# Fitting a minibinder to a glyoxalase-family protein

How does a binder grip a surface where greasy side chains sit among charged ones? It has to cover the nonpolar patches while leaving the nearby polar groups with either water or a suitable partner. That is the problem at this site on a glyoxalase/bleomycin resistance protein/dioxygenase from Alphaproteobacteria.

Target sequence: MSIEFNHTILATQDAHGSALFLAEILGLQPPRRWGPFWMVTTDNGANLDYMDVGHAVVPQHYAFLVDDTSFDALHDRLGKRSLPYWADPQRRKLGMNDHDGGRGLYFNDLNGHLLEVITRPYSSGGWNP

Starting minibinder, 91 residues: GLSKEEQFSAVMRALHYAIVKGLHGSPLRREFMRVRNELVKLHDQSPEAAAAYIERQKGSSLRKVYDILKEYSESDPEAAELARDLERVLQ

A model of the two together, with the target as the first chain:
Amino acid sequence: MSIEFNHTILATQDAHGSALFLAEILGLQPPRRWGPFWMVTTDNGANLDYMDVGHAVVPQHYAFLVDDTSFDALHDRLGKRSLPYWADPQRRKLGMNDHDGGRGLYFNDLNGHLLEVITRPYSSGGWNP
Amino acid sequence: GLSKEEQFSAVMRALHYAIVKGLHGSPLRREFMRVRNELVKLHDQSPEAAAAYIERQKGSSLRKVYDILKEYSESDPEAAELARDLERVLQ
């Protein structure tokens, strides 16, 4: 018996451009269009479905667990694009953190959604929100 | 003066901030998204292509980005820093 997170809808005012940005930075497959959505699929099969809305976007938070090779590549892309990233969710300290003995960082998508990538789950007993 | 890579960095950071904060209506945000995407594409080709594009945008889209940064500068130290950096590009 299992329950798996399958997908979420991300509000935006430019679904295609937002999906392209996420796929670009994380190194995921190109987005696919499905009805009103531009979908980005993570490696464990969950979809982030970008949908245009007619109202202001309320920022949300999304975190991705990535392996070290993927982290190195996305970290390089953030630097090459001169995109800021922070060690903390309050965006107080530029750079990376080492929570739970791994690496982590936060950055904004083009909608103001706070994206996070980590190499180790916070369940290691060192969780500090 | 600024090197081509320093100009690129200043412009990219400014565009990203303005896009994230820019709720001025869809036309400005879409304009900045187009400029950002074209700049990334050109920079992937060469630093020279990116620099030429930045030069063409100084009197148009990048001036609008600067105005937004200045608007936020009184309440956001990051916007103030980005505005100073972008101002050096726009001179």
């Amino acid at each position: 018996m299992s329950i798996e997170f399958n997908h979420t809808i991300l509000a935006t005012q430019d679904a295609h451009g937002s999906a392209l940005f996420l796929a670009e930075i994380l190194g995921l497959q190109p987005p696919r269009r499905w009805g009103p959505f531009w979908m980005v699929t993570t490696d464990n099969g969950a979809n982030l479905d970008y949908m245009d809305v007619g109202h202001a976007v309320v920022p949300q938070h999304y975190a991705f667990l990535v392996d070290d090779t993927s982290f190195d590549a996305l970290h390089d892309r953030l630097g090459k694009r001169s995109l800021p990233y922070w060690a903390d969710p309050q965006r107080r300290k530029l750079g990376m953190n080492d929570h739970d003995g791994g690496r982590g960082l936060y950055f904004n998508d083009l909608n103001g959604h706070l994206l996070e990538v980590i190499t180790r789950p916070y369940s290691s007993g060192g969780w500090n929100p | 003066g600024l090197s081509k890579e320093e100009q690129f960095s200043a412009v990219m950071r400014a565009l990203h901030y303005a896009i994230v904060k820019g709720l001025h209506g869809s036309p400005l945000r879409r304009e900045f998204m187009r400029v950002r995407n074209e700049l990334v594409k050109l920079h992937d080709q060469s630093p020279e292509a990116a620099a030429a594009y930045i030069e063409r945008q100084k009197g148009s889209s990048l001036r609008k980005v600067y105005d937004i940064l200045k608007e936020y500068s009184e309440s956001d130290p990051e916007a103030a820093e980005l505005a100073r950096d972008l101002e050096r590009v726009l001179q």

Every structure and binding outcome here comes from computation, with nothing measured in the lab.

The binder meets the target with two helices. On helix 1, F8 and M12 rest against target R81, S9 and R13 meet target S82, H16 touches target L83 and N108, and I19 and V20 cover target L110. On helix 2, R29 and M33 also reach target L110, R36 pairs with target E24, and V40 and D44 meet target R81. Each round alters the running best, which is initially this design.

Round 1. Q: What does the charge reversal K21E do on helix 1? A: It scores about level with the running best and is not kept. Binder K21 has no consistent partner, whereas glutamate forms a salt bridge with target R91. Binder V20 and R36 also gain contacts with target N108 and L110, respectively. The new ion pair may only repay the cost of taking its charges out of water.

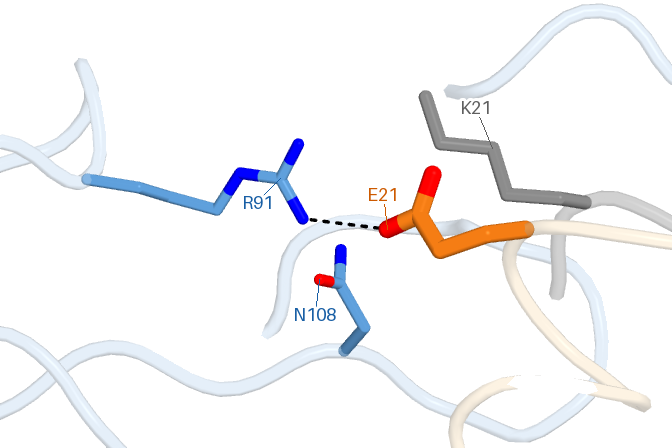
K21E with target R91 and N108; close-ups show the old side chain in gray, the new one in orange and target residues in blue. In every panel, a dashed line is a polar contact in that particular model; the description keeps to bonds found in a majority of the models.

Round 2. Q: How does D44Q on helix 2 fare? A: It is predicted to bind much more weakly. Binder D44 forms a salt bridge with target R81, and with neutral glutamine the binder has no reliable placement on the target. The charge pair plausibly anchors this end of the interface.

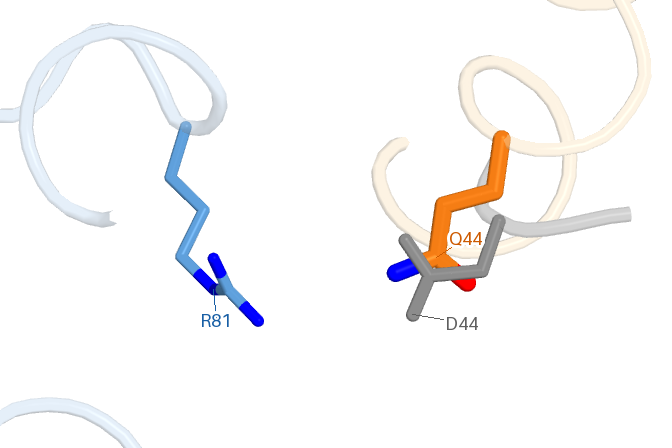
D44Q with target R81.

Round 3. Q: What if K21E comes with R30K on helix 2? A: Predicted binding is essentially unchanged, so the starting design stays. Binder E21 again pairs with target R91. At binder position 30, arginine has no steady contact and lysine only grazes target Q13, so little seems to be gained or lost.

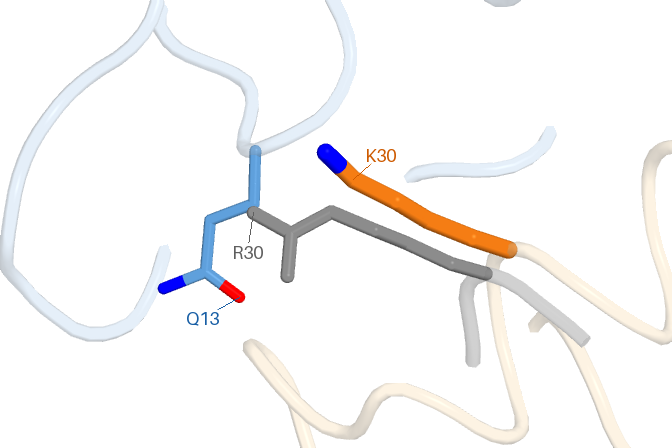
R30K with target Q13.

Round 4. Q: What does I19R do on helix 1? A: It is expected to hurt badly. Binder I19 lies against target L110, while the arginine variant yields no trustworthy complex. A leucine offers nothing to compensate a buried charge, which may be the difficulty.

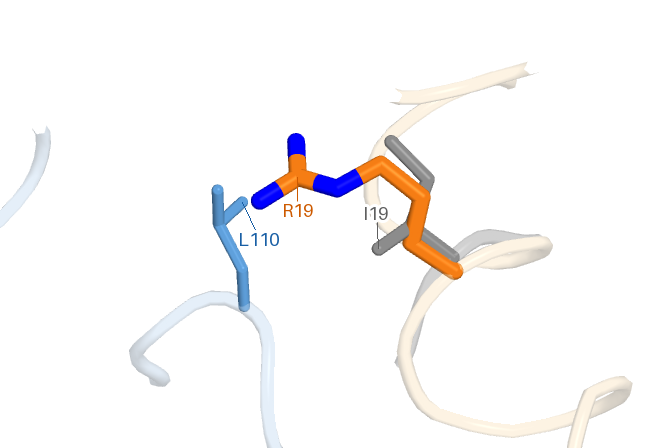
I19R with target L110, the variant overlaid on the earlier design's pose.

Round 5. Q: What about M12Q on helix 1 with S26Y in a loop? A: The pair scores far below the running best, and its position on the target is uncertain. Originally, binder M12 leans on target R81 and binder S26 has no stable contact. Losing methionine's nonpolar packing is a reasonable suspect, but the two effects cannot be separated.

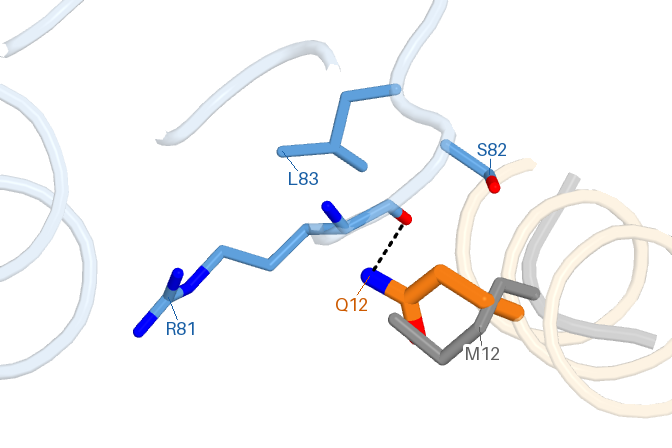
M12Q with target R81, S82 and L83.

Round 6. Q: How does helix 1 take V20N? A: The substitution is computed to be roughly neutral and is left behind. Valine contacts target L110, while asparagine just brushes target N108, D109 and G112. Binder F8 also loses touch with target R81. These contact changes do not explain the level result.

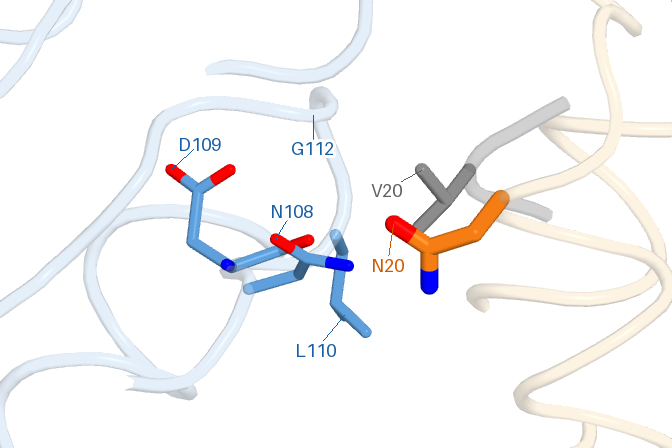
V20N with target N108, D109, L110 and G112.

Round 7. Q: What happens with F8K on helix 1 and D44E on helix 2? A: They are expected to reduce affinity sharply. Both original residues engage target R81, and the variant has no dependable binding mode. Lysine may repel the arginine, or glutamate may be too long to reproduce the salt bridge. Either or both could be responsible.

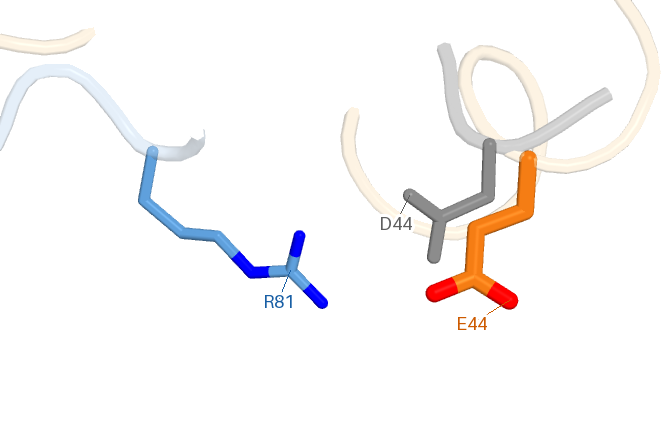
D44E with target R81, the variant superimposed on the earlier design's pose.

Round 8. Q: And S9M on helix 1 together with D44T? A: This is computed to be strongly unfavorable, with no convincing docked arrangement. Methionine lacks the hydroxyl of binder S9, which hydrogen-bonds to target S82, and threonine lacks the charge that pairs with target R81. How much each loss matters is unresolved.

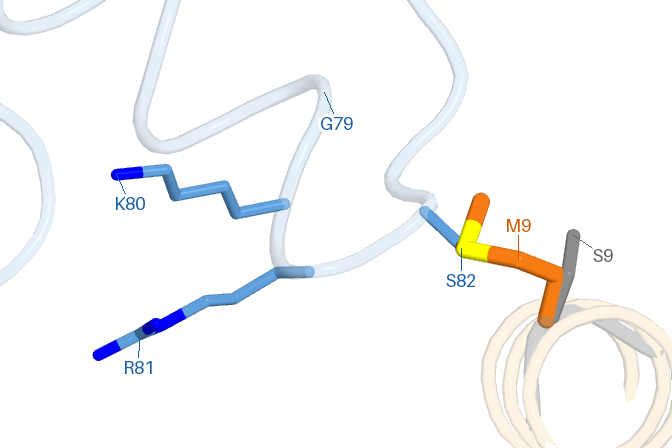
S9M with target G79, K80, R81 and S82, the variant overlaid on the earlier design's pose.

Round 9. Q: What does R13H do on helix 1? A: It is predicted to bind more weakly. Histidine keeps arginine's packing against target S82 and adds a hydrogen bond to that residue's backbone. The contacts do not account for the decline, a reminder that an extra hydrogen bond need not be a net gain.

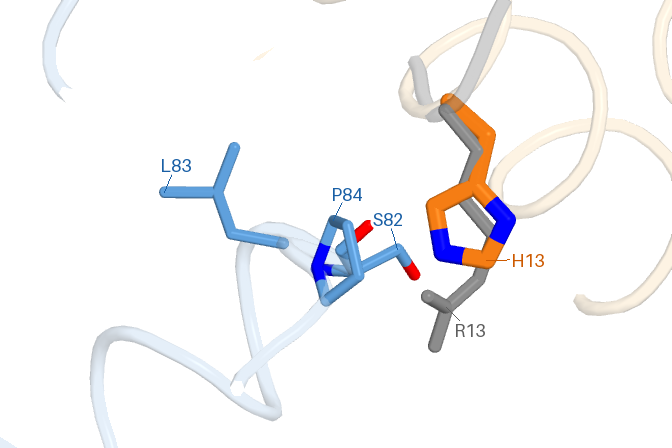
R13H with target S82, L83 and P84.

Round 10. Q: How does D44G fare? A: It scores far below the running best. Glycine cannot form the salt bridge to target R81, and the binder can no longer be placed with confidence. Glycine may also loosen the helix, but the similar result with glutamine points to the missing aspartate.

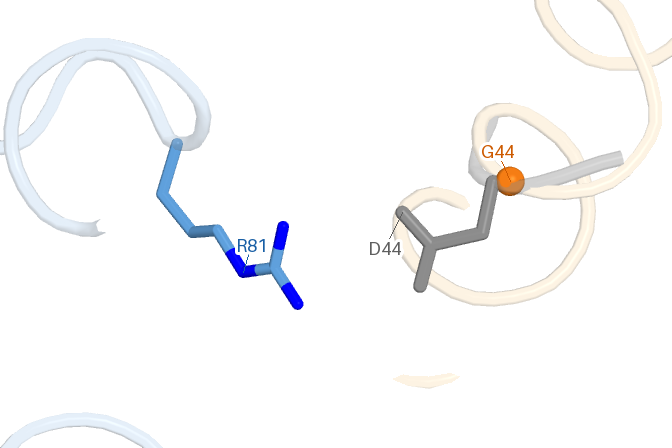
D44G with target R81, the variant superimposed on the earlier design's pose.

Round 11. Q: What comes of I19L on helix 1? A: It is predicted to bind more tightly and becomes the running best. Leucine rests on target L110 as isoleucine does, and binder V20 gains contact with target N108. Unlike arginine, leucine keeps this spot nonpolar, and its different branching may let the helix settle more comfortably.

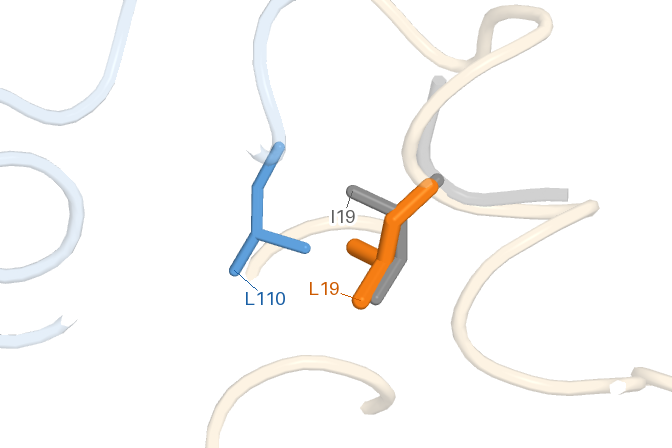
I19L with target L110.

Round 12. Q: With L19 in place, what does M33I do on helix 2? A: It is expected to enhance affinity greatly and is carried forward. In the running best, methionine touches only target L110, whereas isoleucine also reaches target D14 and G17. Binder R29 gains a hydrogen bond to target Q13 and packing against target N111, and binder R30 meets target D14. The compact side chain probably lets helix 2 sit more snugly.

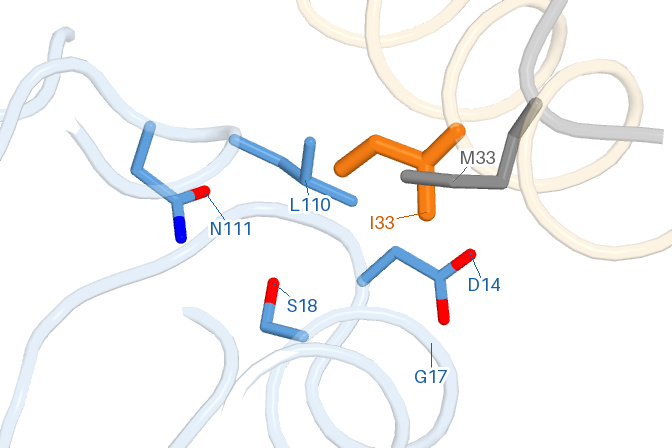
M33I with target D14, G17, S18, L110 and N111.

Round 13. Q: What about I33W at the same position? A: It is predicted to bind far more weakly, so isoleucine stays. Tryptophan retains target G17 and L110 but trades D14 for S18. Binder R29 loses its packing against target Q13 and N111, and binder H16 swaps target P84 for L110. The bulky ring may push its neighbors out of position.

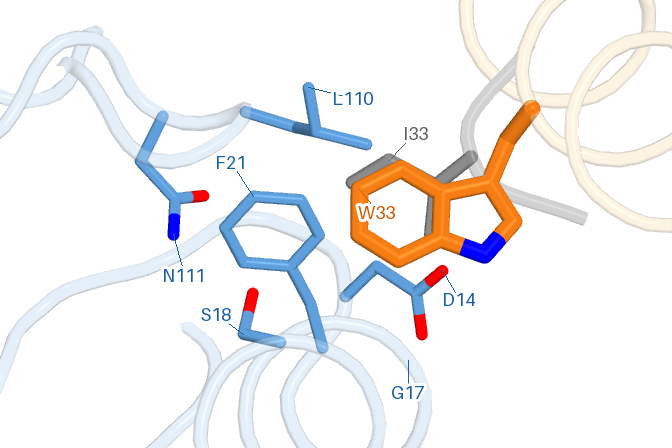
I33W with target D14, G17, S18, F21, L110 and N111.

Round 14. Q: How does V20T on helix 1 compare? A: It is computed to be highly unfavorable. Both side chains touch target N108. Elsewhere, binder H24 gains contact with target A56, and binder R34 loses a salt bridge to target D14. Polarity alone is a poor explanation, since asparagine is tolerated here in the starting design, and the cause remains unclear.

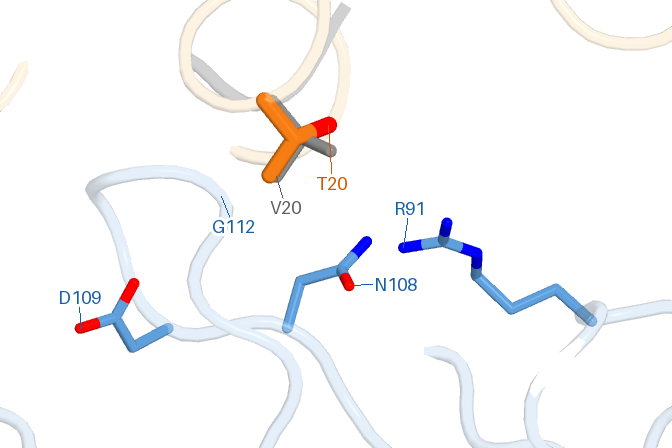
V20T with target R91, N108, D109 and G112.

Round 15. Q: What happens with H16Y on helix 1 and V40A on helix 2? A: The pair is expected to help, and both join the running best. Histidine lies against target L83 and P84, while tyrosine contacts target S82, L83 and L110 and hydrogen-bonds to the backbone of target R81. Alanine preserves valine's contact with that arginine, and binder R30 gains a salt bridge to target D14. Tyrosine's longer reach may contribute, but neither substitution can take sole credit.

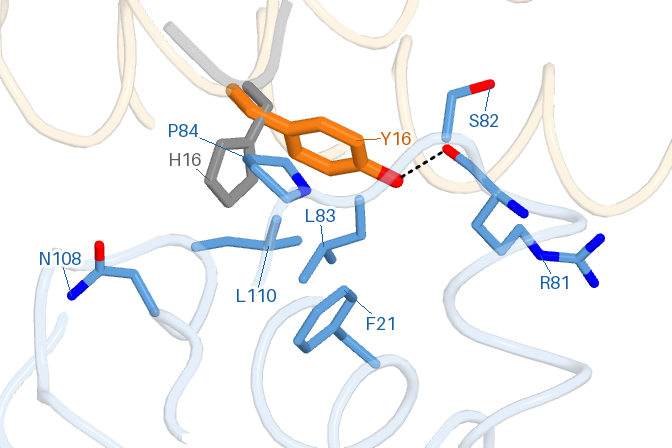
H16Y with target F21, R81, S82, L83, P84, N108 and L110.

Round 16. Q: What do R30K and N37Q do on helix 2? A: They are expected to reduce affinity substantially. Binder R30 now bridges target D14 and D52 and hydrogen-bonds to the backbone of target Q13, but lysine keeps only the D14 salt bridge. Binder N37 hydrogen-bonds to the backbone of target G17, whereas glutamine merely skims target L20. Binder L19 and R29 lose target L110 and Q13, respectively, although binder G25 and R29 find new hydrogen bonds. Arginine may matter more than in round 3 now that it has partners, but N37Q could equally be responsible.

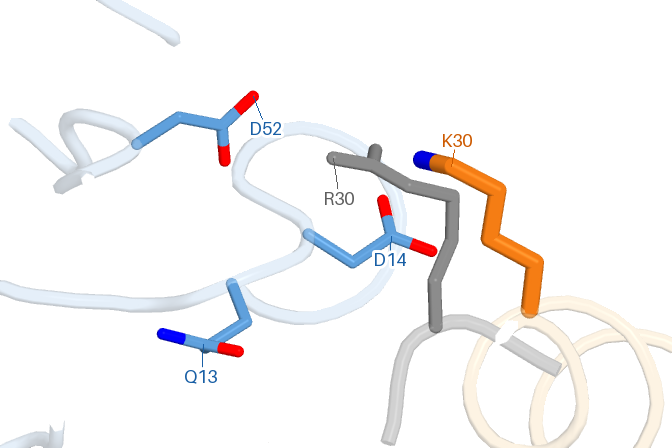
R30K with target Q13, D14 and D52.

Round 17. Q: What is the effect of Y16F on helix 1? A: It scores below the running best, so tyrosine stays. Phenylalanine keeps target L83 and L110 and adds F21, P84, N108 and D109, but loses target S82 and the hydrogen bond to the R81 backbone. Only the hydroxyl differs, which suggests that its bond is worth more than the broader packing.

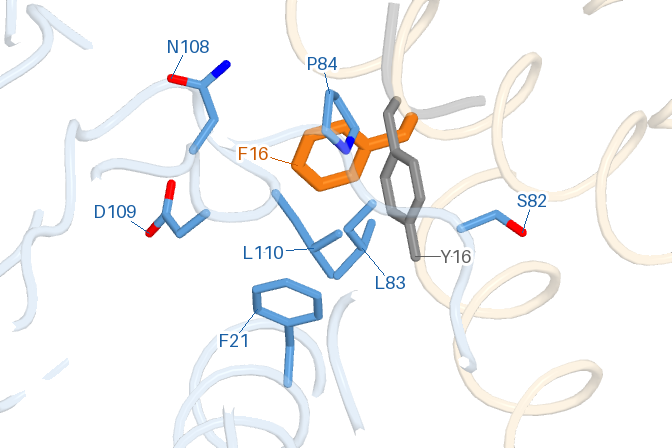
Y16F with target F21, S82, L83, P84, N108, D109 and L110.

The overall best is the round 15 design, carrying H16Y, I19L, M33I and V40A. It scores far above the start, and its interface is predicted with confidence.

Final sequence: GLSKEEQFSAVMRALYYALVKGLHGSPLRREFIRVRNELAKLHDQSPEAAAAYIERQKGSSLRKVYDILKEYSESDPEAAELARDLERVLQ

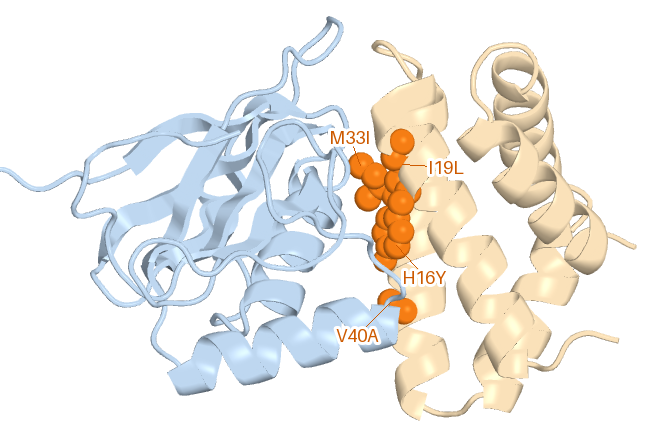
The final complex, with the target in pale blue, the binder in pale orange and side chains that differ from the start as orange spheres.

What does this target want from a binder? The predictions favor moderately sized nonpolar side chains around target L110, with leucine at binder position 19 and especially isoleucine at 33. At target R81, they favor aspartate at binder position 44, alongside packing from binder F8, M12 and A40. At binder position 16 they prefer tyrosine to phenylalanine, probably because it combines packing with a backbone hydrogen bond.

The best model also keeps a polar rim, in which binder S9, R29 and N37 supply hydrogen bonds, binder R30 pairs with target D14 and D52, and binder R36 pairs with target E24. None of these is tested alone. The predictions argue against removing the aspartate at binder position 44, or placing arginine at 19, tryptophan at 33, threonine at 20 or histidine at 13. They appear to reward a suitable shape and well-placed polar groups more than added contacts alone.